Designing a minibinder against a histidine triad protein

The target is a histidine triad nucleotide-binding protein from Actinomycetes.

Target sequence: MTPGGRVRLHRRRRRRHLRVAPVPYDPCYPNTGGTVSADADCLFCKIAGGQIPADVVRESEHTLAFRDISPQAPTHVLVIPREHHRDVASLAAAAPGTLAELVREAAAVAAGEGIEAYRLVFNTGSEAGQSVFHVHGHVLGGRAMTWPPG

Starting binder: SNLEKRFMRLLLDLQEAGAIDLMNRMIKKYQEKAKKAGGEPFSEEAESEIEKEMDKIEEELEELKAQ

Predicted complex (target, then binder):
């Protein structure tokens, strides 16, 4: 029996632990040749850098997993690379190891949620429902999933 | 928290609408208050000021959509 009652490990927010490096940290530096202008406008880069809060459930070396604020299933978590890549094909080409890590982290999210069945969905392009052009895999589960998928 | 959820929802709406200047203005306001809080929870006054800015930005977003 734990005296803490429920809960509430408050591991949601990861404050940026500011050990200032001598060189600029740039989590969104995929293929612009040193330009950082896209970082200022990318919401998910700001989340990965700790500048904007999110309900983080897992972290790994190159990825971050946080809950979707408009969940479409009992489990709805986004897993993103810390580096900026606009879609999953671009990530696969530029950093295949990070994509593999992202897929493993998605499975770990499902395990931590106590679910065996889930979908990992990457939307590519606005007509497929991509509204943020920083790759994110949707981990959806906790209910029966249907066909058609959309 | 409810404040964080509302803040993130608004940022997503602004990004979807292409209202990048409004999004950056909202982020700047939030970051200024977070810096003053120094890692502590926001005071009631700081939360109120953030909510007032969100209200103003939501109004500006609706005006942009009406164009």

All structures and effects on binding described here come from computational prediction, not measurement.

What happens when the binder's second helix takes two replacements, Ile27 to Ala and Ala34 to Leu? Ile27 rests against the target's Lys46 and Ile52, while Ala34 makes no lasting contact.

Prediction: The variant ranks better than the starting binder and becomes the current lead. Ala27 only grazes its old partners, and Leu34 reaches target Pro53. The binder shifts, its Gln31 meeting target Gln51 as its Glu4 leaves Pro53. Either replacement may allow a better seating.

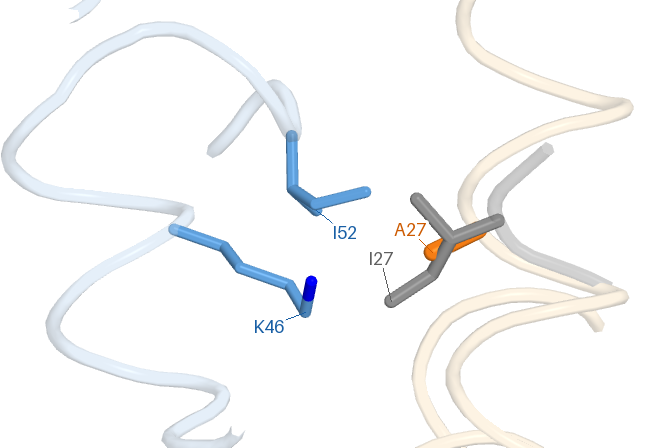
Ile27 to Ala beside target Lys46 and Ile52, with the old side chain gray, the new one orange and target residues blue. In every panel, a dashed line is a polar contact in that particular model; only those that persist from model to model count as bonds in the text.

How does the first helix respond to Leu12 to Ser and Glu16 to Lys? Leu12 touches target Leu43 and Ile69, and Glu16 lies against target Ser131.

Prediction: Binding is predicted to weaken sharply, and the binder can no longer be placed reliably. Lost hydrophobic surface, the reversed charge or both could be responsible.

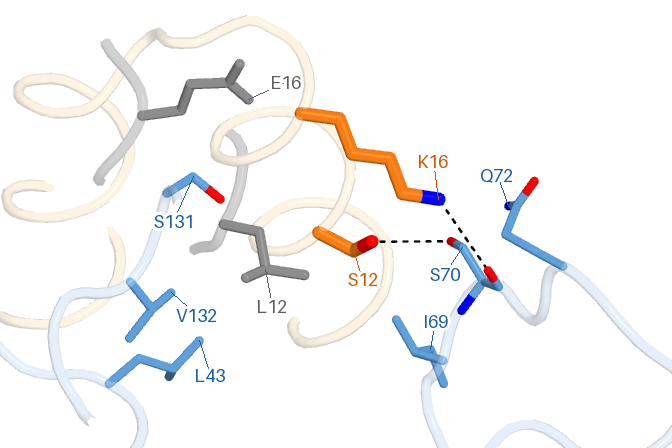
Leu12 to Ser and Glu16 to Lys, with target Leu43, Ile69 and Ser131.

What about Leu12 to Ala with Ala27 to Gly? The leucine covers target Leu43 and Ile69, whereas the alanine just brushes target Lys46 and Ile52.

Prediction: This pair ranks far worse, with no dependable binding arrangement. Both variants that shorten Leu12 suggest its bulk matters, although glycine may also loosen the second helix.

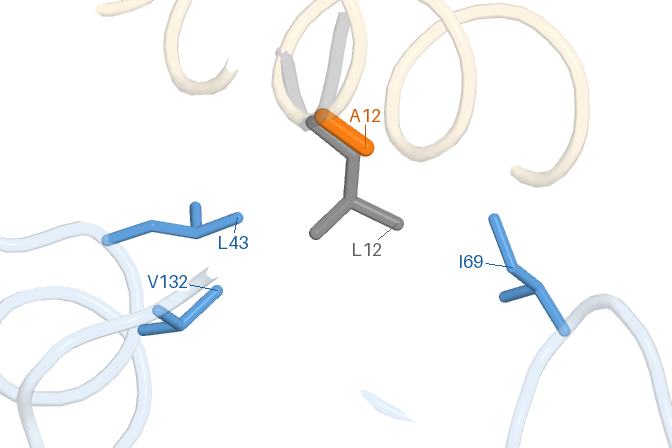
Leu12 to Ala, with target Leu43, Ile69 and Val132.

What follows from Asp13 to Glu in the first helix and Ser48 to Glu in the third? Neither original residue contacts the target consistently.

Prediction: The ranking is about the same, and the current lead stays. Neither glutamate engages the target, which probably explains the indifference.

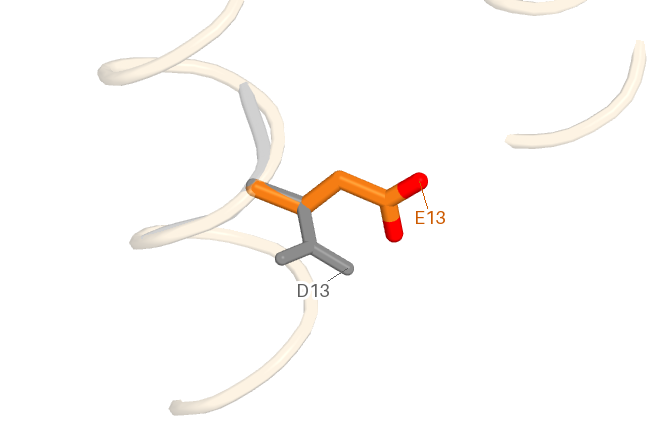
Asp13 to Glu, with no target residue near enough to draw.

How do Lys5 to Glu and Gln15 to Leu fare in the first helix? Lys5 skims target Ile69. Gln15 hydrogen bonds to the backbone of target Leu43 and touches target Val132.

Prediction: The pair is expected to reduce affinity greatly, and the binder's position becomes uncertain. A leucine side chain cannot hydrogen bond to a backbone, a plausible cause, though the charge reversal at position 5 may contribute.

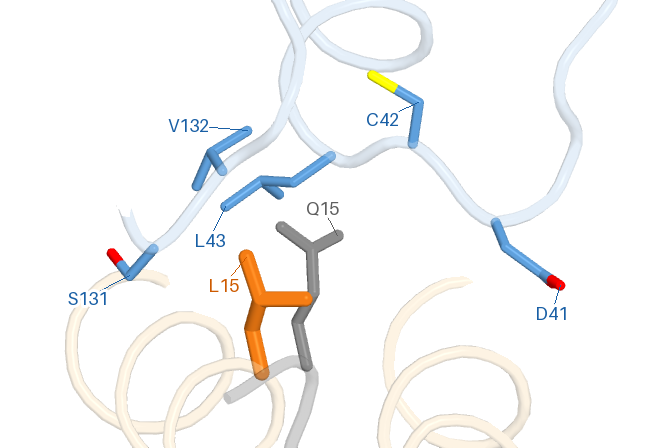
Gln15 to Leu, with target Cys42, Leu43 and Val132.

What comes of Glu16 to Pro together with Tyr30 to Lys? Glu16 meets target Ser131, and Tyr30, in the second helix, leans on target Pro53.

Prediction: The variant ranks far worse and yields no trustworthy complex. Proline can distort a helix, and lysine lacks the flat ring that suits a proline partner, so either could be at fault.

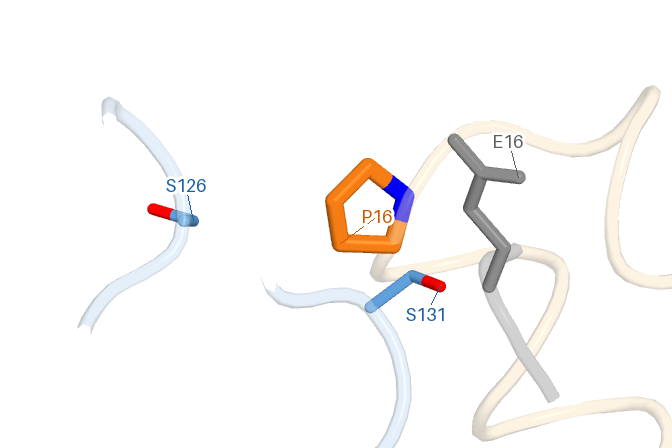
Glu16 to Pro, with target Ser126 and Ser131.

What is the effect of Arg9 to Gln and Asn24 to Thr? Arg9, in the first helix, touches target Ile69 and hydrogen bonds to target Ser70. Asn24, in the second, hydrogen bonds to target Asp41 and Lys46.

Prediction: Modelled binding is much weaker, with no clear placement. Both new residues are polar, but their shorter reach may leave the hydrogen bonds unmade.

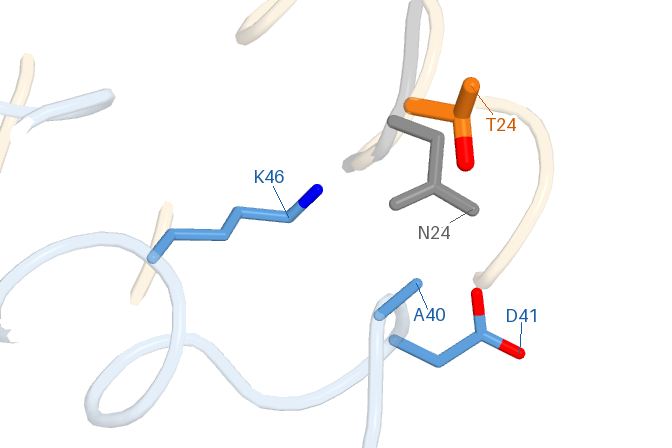
Asn24 to Thr, with target Ala40, Asp41 and Lys46.

What if the first helix takes Met8 to Gln and Leu11 to Asp? Both original residues contact target Leu43 and Ile52, and Met8 also reaches target Ile69.

Prediction: These replacements are predicted to diminish binding severely, leaving the docking unresolved. Burying polar or charged groups against this hydrophobic patch probably strips away their water without compensation.

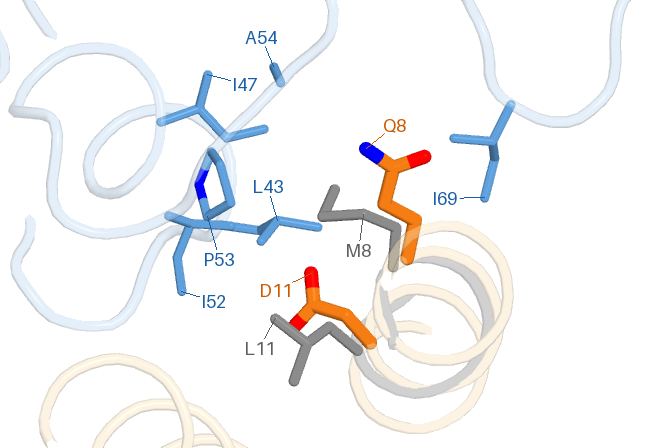
Met8 to Gln and Leu11 to Asp, with target Leu43, Ile52 and Ile69.

And what if the same residues, facing the same patch, instead undergo Met8 to Leu and Leu11 to Ala?

Prediction: This variant ranks far better and becomes the current lead. Leu8 sits against target Ile47, Ala54 and Ile69, while Ala11 keeps contact with Ile52. The binder shifts, bringing its Glu4 and Phe7 onto target Pro53 and its Gln15 against target Leu43. Its Leu12, Met23 and Leu34 let go of target Ile69, Asp41 and Pro53, respectively. Compact nonpolar side chains may let the helix settle more snugly, though the two contributions cannot be separated.

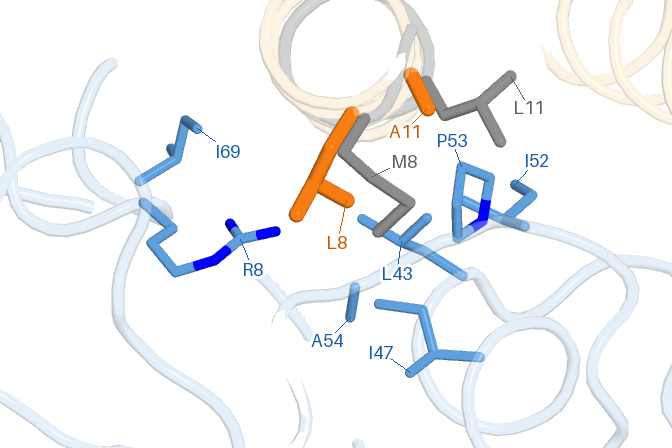
Met8 to Leu and Leu11 to Ala, with target Ile47, Ile52, Ala54 and Ile69.

Where do Leu8 to Glu and Glu16 to Asp take the design? Leu8 lies among target Ile47, Ala54 and Ile69, and Glu16 now hydrogen bonds to target Ser131.

Prediction: Computed binding is far weaker, and no reliable arrangement emerges. A charge at position 8 likely suits its nonpolar neighbours poorly, and the shorter Asp16 may miss Ser131.

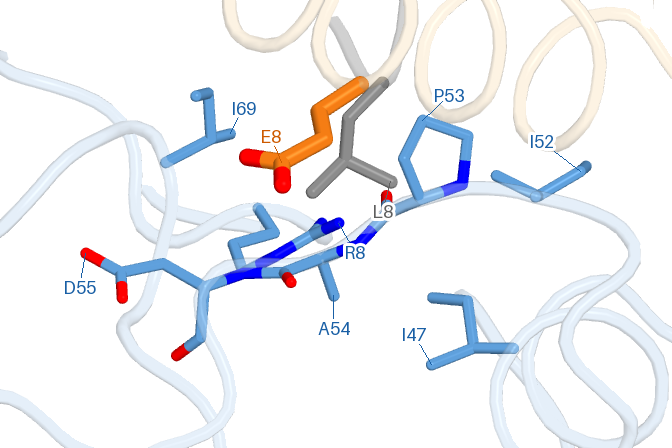
Leu8 to Glu, with target Ile47, Ala54, Asp55 and Ile69.

How does Phe7 to Leu do alongside Asp13 to Glu? In the first helix, Phe7 rests on target Ile52 and Pro53, while Asp13 has no regular partner on the target.

Prediction: The pair is predicted to boost binding substantially, and both replacements join the current lead. Leu7 keeps the ring's partners, and binder Tyr30 gains target Gln51. Glu13 stays off the interface and earlier belonged to a neutral pair, which hints that the smaller Leu7 fits better, though it is not tested alone.

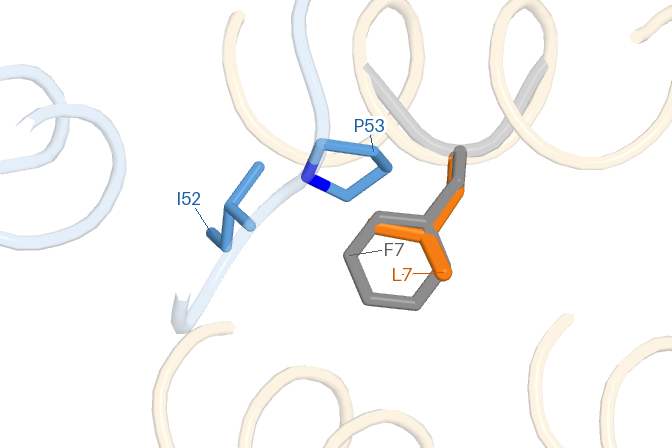
Phe7 to Leu, with target Ile52 and Pro53.

What do Leu7 to Glu and Asn24 to Asp bring? Leu7 touches target Ile52 and Pro53, and Asn24 hydrogen bonds to target Asp41 and Lys46.

Prediction: The variant ranks worse. The binder shifts, Glu7 keeps only Pro53, and binder Tyr30 loses target Gln51. Asp24 forms a salt bridge with Lys46 but sits near the negative Asp41. That repulsion and the lost hydrophobic contact may outweigh the bridge.

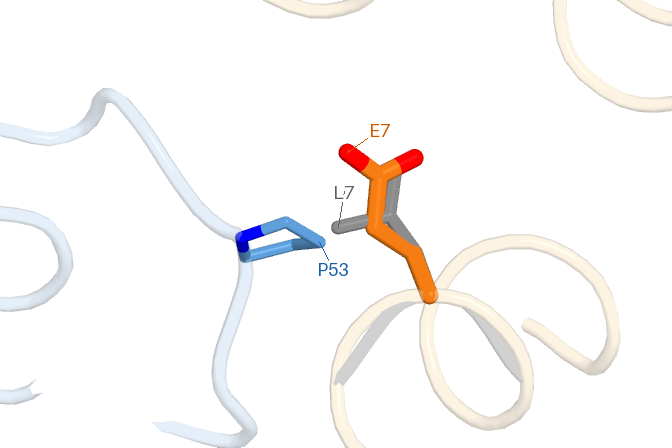
Leu7 to Glu, with target Pro53.

How does the second helix take Ile20 to Tyr and Gln31 to Phe? Ile20 lies against target Asp41. Gln31 hydrogen bonds to the backbone of target Gly50 and touches target Gln51.

Prediction: Expected affinity is greatly reduced, and the binder's placement is in doubt. The rings may be too bulky here, and phenylalanine cannot supply the bond to Gly50.

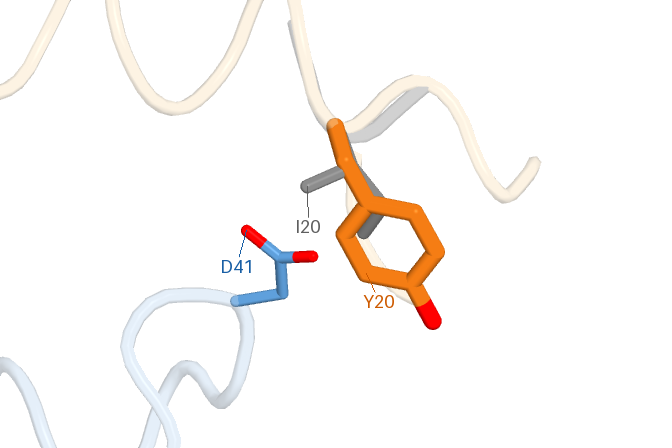
Ile20 to Tyr, with target Asp41.

What about Gln31 to Leu with Leu64 to Ile? Gln31 engages target Gly50 and Gln51, while Leu64, in the third helix, has no persistent target contact.

Prediction: This combination is predicted to weaken binding. Leu31 still touches Gln51, as binder Ala27 now does, and Ile64 stays off the interface. The missing hydrogen bond to Gly50 is a likely reason, although position 64 could contribute.

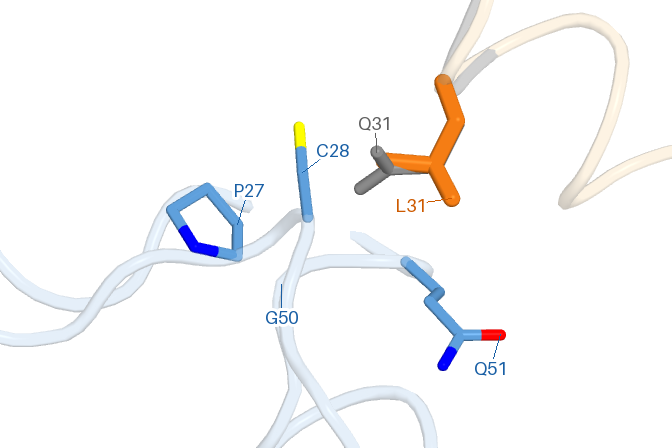
Gln31 to Leu, with target Gly50 and Gln51.

What results from Glu4 to Ser and Met23 to Leu? Glu4, in the first helix, meets target Pro53, and Met23, in the second, contacts target Leu43 and Lys46.

Prediction: Modelled binding is essentially unchanged, so the current lead is kept. Both new residues retain those partners, although binder Leu7 loses target Ile52. These positions seem to allow some variation.

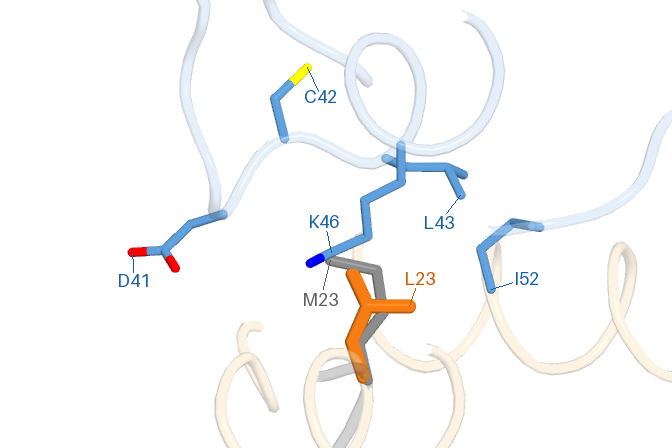
Met23 to Leu, with target Leu43, Lys46 and Ile52.

How do Met23 to Phe and Leu34 to Ser compare? Met23 rests against target Leu43 and Lys46, and Leu34 now only grazes target Gly50.

Prediction: The variant ranks far worse than the current lead. Phe23 keeps both partners and adds target Asp41, Cys42 and Ile52, while Ser34 makes no lasting contact. Binder Ala27 gains target Lys46, and binder Ala11 loses Ile52. The contacts do not readily explain so large a drop. The ring may crowd the interface, or serine may destabilize the helix.

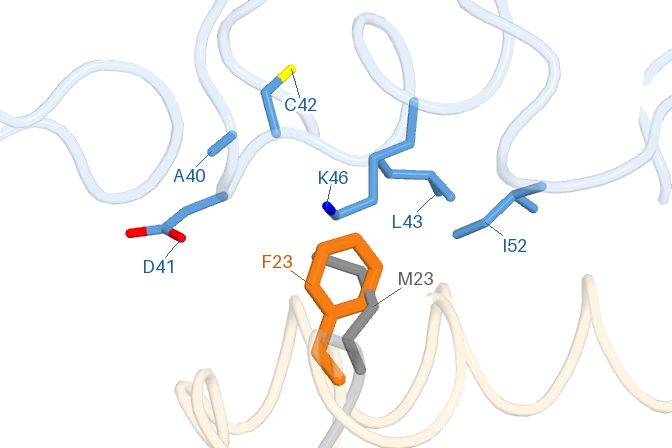
Met23 to Phe, with target Asp41, Cys42, Leu43, Lys46 and Ile52.

The best design overall carries Phe7 to Leu, Met8 to Leu, Leu11 to Ala, Asp13 to Glu, Ile27 to Ala and Ala34 to Leu. It ranks far better than the starting binder, and its interface is predicted with confidence.

Final binder: SNLEKRLLRLALELQEAGAIDLMNRMAKKYQEKLKKAGGEPFSEEAESEIEKEMDKIEEELEELKAQ

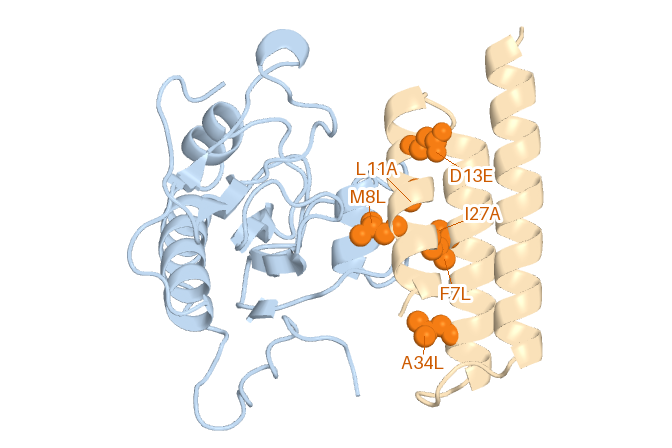
The final complex, with the target pale blue, the binder pale orange and side chains that differ from the start as orange spheres.

The predictions favor a binder whose first helix lays nonpolar side chains over the target's Leu43, Ile47, Ile52, Pro53, Ala54 and Ile69. That means leucine at binder positions 7, 8 and 12 and a small alanine at 11. In the second helix, they favor alanine at 27, tyrosine at 30 and medium-sized nonpolar residues at 20 and 23.

Around this patch, the favored designs keep polar side chains that can reach their hydrogen bond partners. Binder Gln15 and Gln31 bond to the target backbone at Leu43 and Gly50, binder Glu16 to target Ser131, and the binder's neutral Asn24 to target Asp41 and Lys46.

Because the replacements come in pairs, cautions about single positions are inferences. The predictions argue against acidic residues at binder positions 7, 8, 11 and 24, shortening Leu12, aromatic rings at 20 and 23, and giving up the hydrogen bonds of Gln15, Glu16 or Gln31.